Engineer: The target is thiamine-phosphate synthase from Chromobacterium violaceum, with this sequence: MPPRVEGLYAVTPDGLDDARLFALAAAALAGGARALQYRDKSGDAGRRLRQAAELQRLCRAHGALFIVNDDVELAERIGADGVHLGRDDGDIAAARRRLGADAVIGASCYDRIELARAALAAGASYVAFGAVFPSRTKPHAAAAPLSLFADAAALGANAVAIGGIAAGNAGRAVEAGADAIAVIGGLFDADDTAAAARALAGWFGAR

The starting minibinder is: MSEEKRRAFRKFAIKLVKKLKKERREAGAEGRSVPFIVKQMIEMYEEFKKEFPNATDEDYIGFLDIFDEVSAEL

The predicted pose of the binder on its target:
């Protein structure tokens, strides 16, 4: 059975060079992130392979899950813990067949519980709802009501909250029933990423 | 990867693992800090490219596997 995604789920910003990316990831993991998603839209296959392999080794050193965004082939090639798939990133059932029964497969489900139900039936092991809070980078994204997490719990789903999450609002998502909070800007924009990670991860450590 | 390349990578991995472990031991508590860890991640790639300037990124992935095997042995 796939491991659950729980706690602080760090998601890497796009387009970083190695030094910056590794510093961000190491700080997030030192601060208590339990999962890391590699997301890079550059199209540079060699760079993506190198960065993903190094981040996976870093995650392993911290006992954290390493998830590749959209790229099932890359995930399989390096033996990542799993993938995260959006609406346009391919067939969940095909990814399950290719990666096996123990792989983490996440699905973007936005504000729709129906998408989560379909994704789970197709073989996803977690579902992500967002944007749960307003975001500067996507101010017009559809709002995902926090009540979705109770609906997900009724399905027995592993549910991840994403979108606009920062130290000041993270508790609301956790109290609503999110098993994990996925954070990009709340970690990336912080002066001290490890401290921000500790604050965010701390919402789960009291449980 | 060819057997010749694998042997060359392993010989270099032994040298590099010993160097990096020594540096970490000598750093004491700082050797576990984020800045130090990142420095060694960058150093490892830079040293690999210096030793094998024509190697591809695929070659580096193969080297990482060998490096980790050697690290567990030493």
């Amino acid at each position: 059975m796939p491991p659950r995604v729980e706690g602080l789920y760090a998601v890497t910003p796009d387009g970083l060079d190695d030094a910056r990316l590794f510093a961000l990831a190491a700080a997030a993991l030192a601060g208590g992130a339990r999962a890391l998603q590699y997301r890079d839209k550059s199209g540079d296959a060699g760079r993506r392979l190198r960065q993903a392999a190094e981040l996976q080794r870093l995650c392993r050193a911290h006992g954290a899950l390493f998830i590749v965004n959209d790229d099932v082939e890359l995930a399989e090639r390096i033996g990542a813990d799993g993938v995260h798939l959006g609406r346009d990133d391919g067939d969940i059932a095909a990814a399950r067949r290719r990666l096996g029964a123990d792989a983490v497969i996440g699905a973007s489900c936005y504000d729709r519980i129906e998408l989560a139900r379909a994704a789970l039936a197709a073989g996803a092991s977690y579902v992500a709802f967002g944007a749960v809070f307003p975001s500067r980078t996507k101010p017009h994204a559809a709002a995902a009501p926090l009540s979705l997490f109770a609906d997900a719990a009724a399905l027995g789903a592993n549910a991840v909250a994403i979108g606009g999450i920062a130290a000041g609002n993270a508790g609301r998502a956790v109290e609503a029933g999110a098993d994990a909070i996925a954070v990009i800007g709340g970690l990336f924009d912080a002066d001290d990423t490890a401290a921000a990670a500790r604050a965010l991860a701390g919402w789960f450590g009291a449980r | 990867m060819s057997e010749e390349k694998r042997r060359a990578f392993r010989k270099f991995a032994i040298k590099l693992v010993k160097k990096l472990k020594k540096e970490r031991r000598e750093a004491g508590a700082e050797g576990r800090s984020v800045p130090f860890i990142v420095k060694q991640m960058i150093e490892m790639y830079e040293e690999f490219k210096k030793e094998f300037p024509n190697a591809t990124d695929e070659d580096y992935i193969g080297f990482l596997d060998i490096f980790d095997e050697v690290s567990a042995e030493l």

Analyst: All structures and outcomes here come from comparing computed predictions, not from measurements.

Engineer: What happens in the first trial, with p.Val34Pro + p.Phe67Tyr in the binder?

Analyst: Val34, in helix 2, rests on target Ala26, while Phe67, in helix 3, only grazes target Arg57. Predicted binding is weaker than for the starting design. Both contacts persist, so they don't explain the loss, though proline may strain the helix.

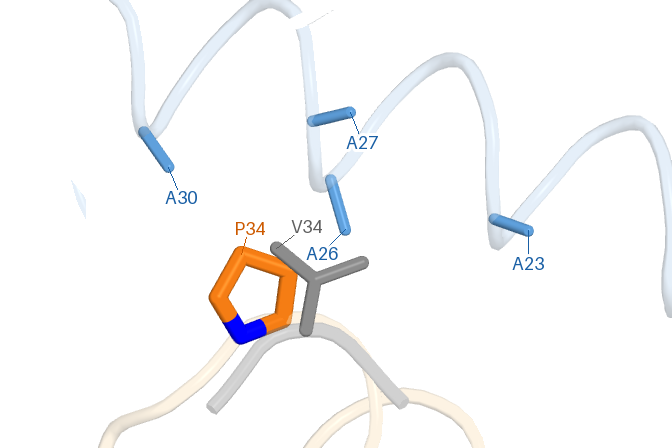
The p.Val34Pro site near target Ala23, Ala26, Ala27 and Ala30, with the old side chain gray, the new one orange and target residues blue. Dashes in these pictures mark polar contacts in a single prediction; some don't hold up in repeat predictions, and the text doesn't count them.

Engineer: What about p.Ile37Tyr + p.Ile61Leu?

Analyst: Ile37, in helix 2, hardly reaches target Leu58, and Ile61, in helix 3, lies against target Leu49. The pair brings a large predicted loss. Tyr37 now presses on Leu58, and Leu61 meets target Ile78 as well as Leu49. The new shapes may fit poorly despite the added contact, but either mutation could be responsible.

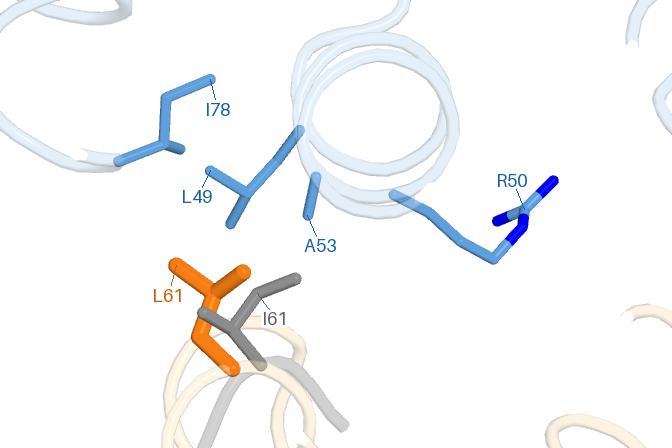
The p.Ile61Leu site with target Leu49, Arg50, Ala53 and Ile78.

Engineer: And p.Met41Tyr on its own?

Analyst: Met41, in helix 2, nestles among target Phe22, Glu54 and Leu58. The variant is predicted to bind far worse and cannot be placed reliably on the target. A flexible methionine probably fits a space that a broad, rigid ring cannot.

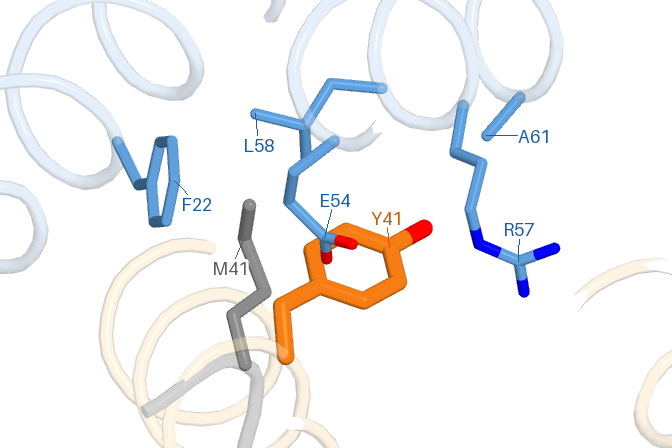
The p.Met41Tyr site among target Phe22, Glu54, Arg57, Leu58 and Ala61.

Engineer: How does p.Asp68Trp fare?

Analyst: Asp68, in helix 3, forms a salt bridge with target Arg57. The calculation strongly disfavors the mutation and leaves the binding arrangement uncertain. Losing the charge pair, adding a bulky ring, or both could account for that.

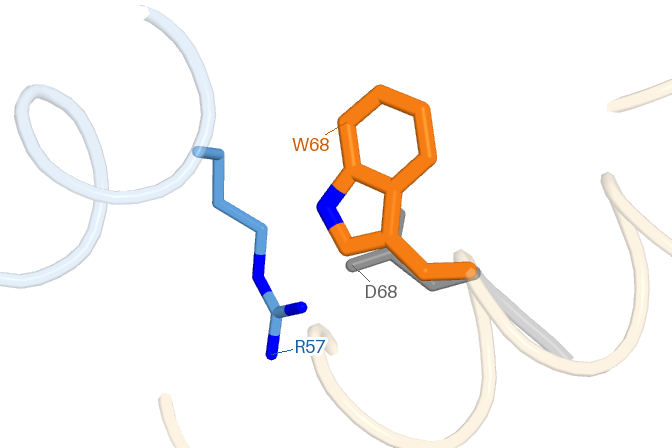
The p.Asp68Trp site beside target Arg57.

Engineer: What does p.Glu58Arg + p.Tyr60Phe do?

Analyst: Both sit in helix 3. Glu58 pairs with target Arg77, while Tyr60 lies against target Arg50 and Glu54 and hydrogen-bonds to the latter. Predicted binding is greatly reduced. Arg58 puts a positive charge near Arg77, and Phe60 keeps the packing but lacks the hydroxyl for the hydrogen bond. Elsewhere, binder Met44 reaches target Arg57, and binder Ile42 leaves target Asp18 and Phe22. Repulsion and the missing bond are both plausible causes.

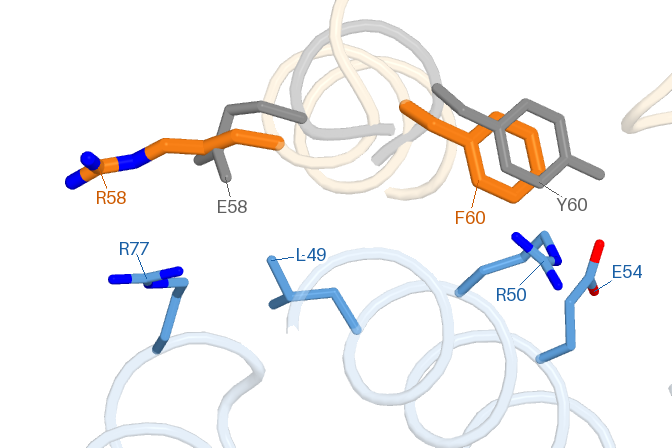
The p.Glu58Arg + p.Tyr60Phe sites with target Leu49, Arg50, Glu54 and Arg77.

Engineer: What if the mutation is p.Tyr60Glu?

Analyst: That replaces the whole ring lying against target Arg50 and Glu54. Predicted binding is much weaker, and no dependable pose emerges. Glutamate likely gives up the aromatic packing and may repel Glu54.

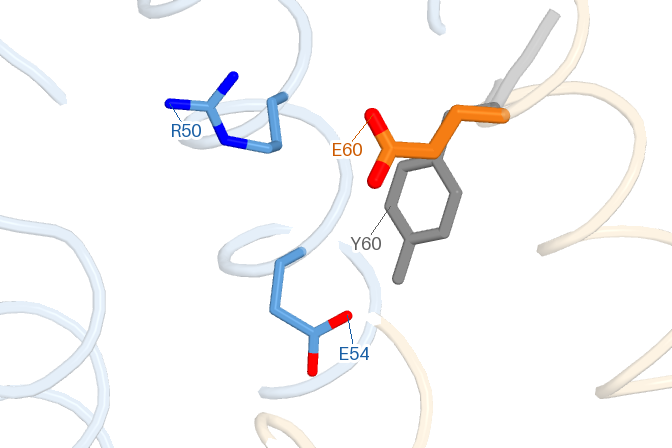
The p.Tyr60Glu site beside target Arg50 and Glu54.

Engineer: How about p.Asp57Trp + p.Glu58Trp?

Analyst: Asp57, in helix 3, touches target Gly46 and forms a salt bridge with target Arg50, while Glu58 forms one with target Arg77. The result is a large predicted loss, with the binder's placement unresolved. Two big rings may crowd this patch while removing acids that complement it, though their effects can't be separated.

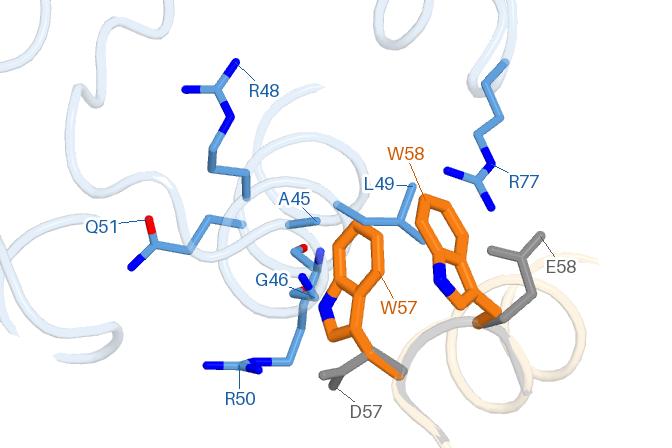
The p.Asp57Trp + p.Glu58Trp variant laid onto the incumbent's pose, near target Gly46, Leu49, Arg50 and Arg77.

Engineer: What comes of p.Val34Glu + p.Met41Leu?

Analyst: Val34 covers target Ala26, and Met41 contacts target Phe22, Glu54 and Leu58. This pair is heavily disfavored by the calculation, and its contacts can't be trusted. A charge facing a nonpolar patch could be costly, as could branching at position 41.

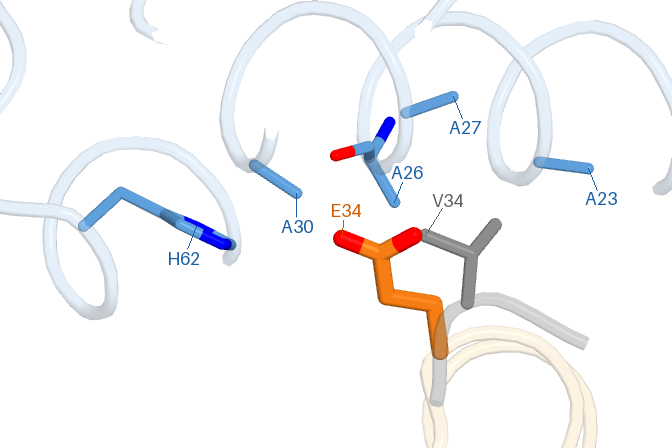
The p.Val34Glu site with target Ala23, Ala26, Ala27, Ala30 and His62.

Engineer: And p.Ile42Leu?

Analyst: Ile42, in helix 2, sits against target Asp18, Ala19 and Phe22. Predicted binding is stronger, so this variant replaces the start as the incumbent. Leu42 touches the same residues, leaving no obvious explanation. Leucine may fit more comfortably, and it generally suits a helix better than isoleucine does.

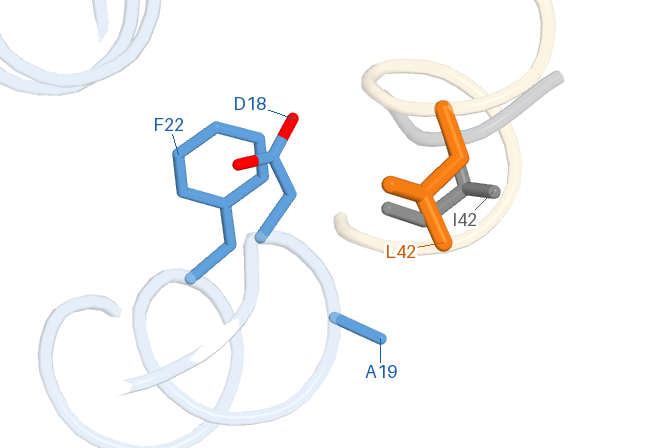
The p.Ile42Leu site against target Asp18, Ala19 and Phe22.

Engineer: With Leu42 in place, what does p.Glu30Leu + p.Gly31Ala do?

Analyst: Both are loop residues without lasting contact with the target. The variant is predicted to bind better, and both mutations carry forward. Neither new residue engages the target, but binder Val34 gains contact with target Ala27, and binder Met44 with target Arg57. The effect is probably indirect, perhaps through the loop adjusting how helix 2 sits.

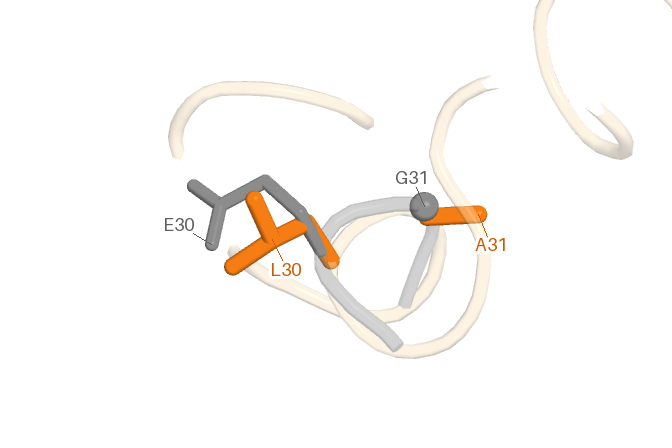
The p.Glu30Leu + p.Gly31Ala sites, with no target residue close enough to be drawn.

Engineer: How does p.Lys11Glu + p.Val34Ile compare with that incumbent?

Analyst: Lys11, in helix 1, has no regular partner on the target, and Val34 now lies across target Ala23, Ala26 and Ala27. Predicted binding is essentially unchanged, so neither mutation is kept. Glu11 also finds no partner, and Ile34 covers the same alanines, suggesting that the patch tolerates a slightly larger nonpolar group.

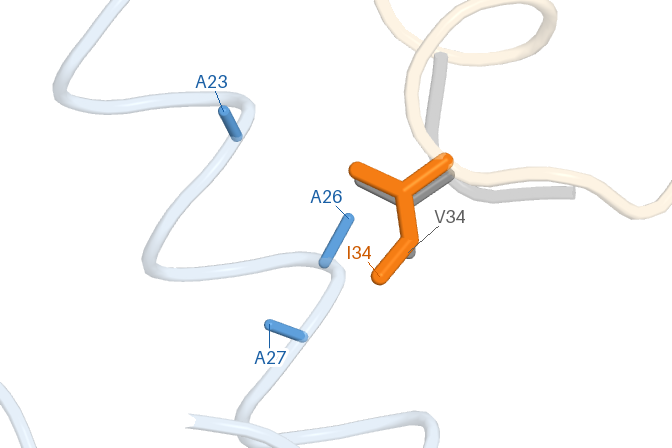
The p.Val34Ile site over target Ala23, Ala26 and Ala27.

Engineer: What about p.Asp57Pro + p.Phe67Leu?

Analyst: Asp57 touches target Gly46 and pairs with target Arg50, while Phe67 just brushes target Arg57. There is no clear predicted gain or loss, and the incumbent stays. Pro57 keeps the Gly46 contact without the salt bridge, and Leu67 remains marginal. That bridge seems dispensable, unless something else in the pair offsets its loss.

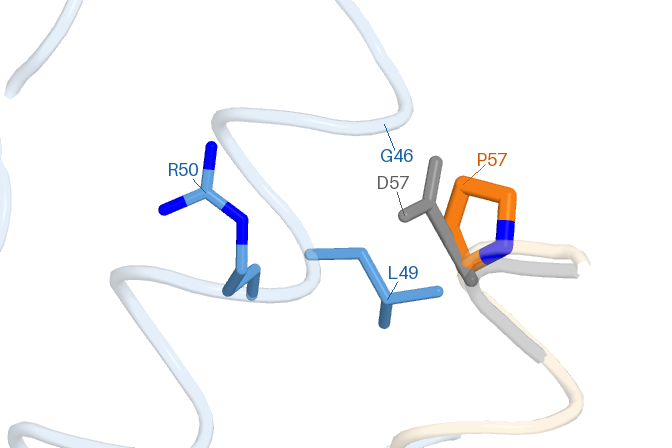
The p.Asp57Pro site with target Gly46, Leu49 and Arg50.

Engineer: What happens with p.Tyr60Asp + p.Ile61Trp?

Analyst: Tyr60 leans on target Arg50 and hydrogen-bonds to target Glu54, and Ile61 contacts target Leu49. The variant is predicted to bind far worse, with no reliable docked arrangement. Aspartate may fail as glutamate does at position 60, and tryptophan may be too large at 61.

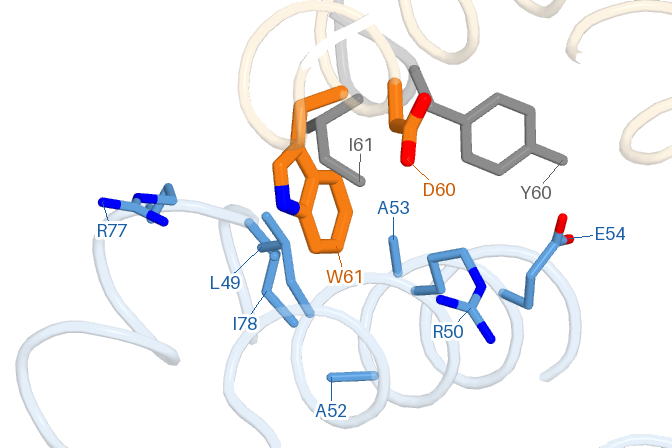
The p.Tyr60Asp + p.Ile61Trp variant laid onto the incumbent's pose, near target Leu49, Arg50, Ala53, Glu54, Arg77 and Ile78.

Engineer: And p.Met44Tyr + p.Ile61His?

Analyst: Met44, in helix 2, rests on target Arg57, and Ile61 on target Leu49. Predicted binding is sharply reduced. Tyr44 keeps the Arg57 contact and adds a hydrogen bond, while His61 reaches target Arg77 and Ile78 besides Leu49. Binder Val34 loses target Ala23. A polar ring may be ill suited to the largely nonpolar site at 61, though Tyr44 could also contribute.

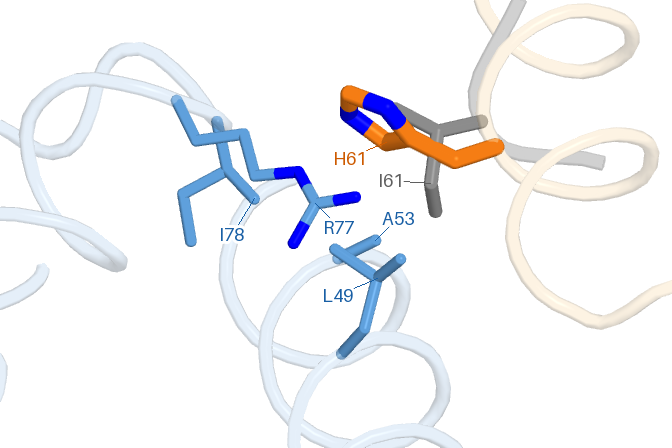
The p.Ile61His site among target Leu49, Ala53, Arg77 and Ile78.

Engineer: What about p.Met44Lys + p.Ile61Val?

Analyst: Again, Met44 starts against target Arg57 and Ile61 against target Leu49. Predicted binding is improved, and both mutations are kept. Lys44 forms a salt bridge with target Glu54, and Val61 fits against target Leu49 and Ala53. Binder Asp57, Glu58 and Leu64 gain packing against target Arg50, Leu49 and Glu54, respectively, while binder Val34 loses target Ala23 and Ala27. The new charge pair may help, and the smaller valine may let helix 3 settle closer, but neither is tested alone.

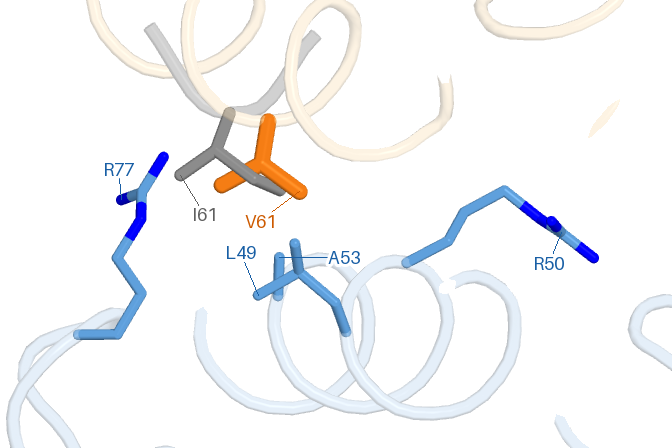
The p.Ile61Val site with target Leu49, Arg50, Ala53 and Arg77.

Engineer: Which design is best overall?

Analyst: It carries p.Glu30Leu + p.Gly31Ala + p.Ile42Leu + p.Met44Lys + p.Ile61Val and is predicted to bind far better than the start, with a confidently modelled interface. Its sequence is: MSEEKRRAFRKFAIKLVKKLKKERREAGALARSVPFIVKQMLEKYEEFKKEFPNATDEDYVGFLDIFDEVSAEL

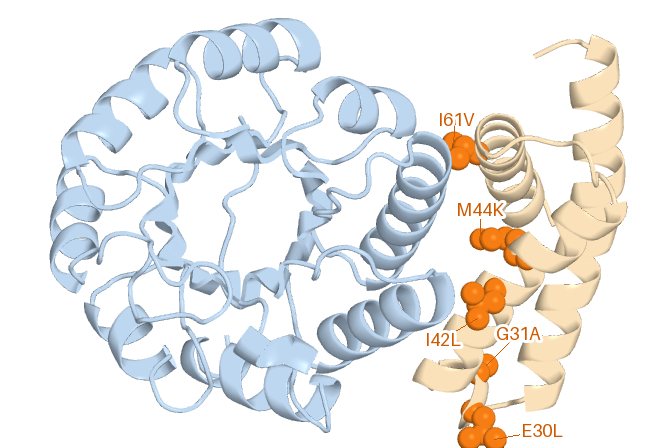
The whole final complex, with the target pale blue, the binder pale orange and side chains that differ from the start as orange spheres.

Engineer: What does this target want from a binder?

Analyst: The predictions favor two helices combining nonpolar packing with complementary charges. On binder helix 2, that means valine or isoleucine at 34 over target Ala26, and Val38, flexible Met41 and Leu42 around target Phe22. Lys44, facing target Glu54, is favored together with a small nonpolar Val61 on helix 3, against target Leu49 and Ala53. Leu30 and Ala31 in the binder's loop are likewise favored as a pair.

Helix 3 does best with Tyr60 supplying a ring and hydroxyl against target Arg50 and Glu54, and with acids at 58 and 68 facing target Arg77 and Arg57. Binder Tyr45, Leu64 and Asp65 also line the interface but, like Val38, are never varied.

The predictions argue most directly against tyrosine at 41, glutamate at 60 and tryptophan at 68. Paired mutations also suggest avoiding proline or glutamate at 34, arginine or tryptophan at 58, and leucine or a ring at 61, even where they add contacts.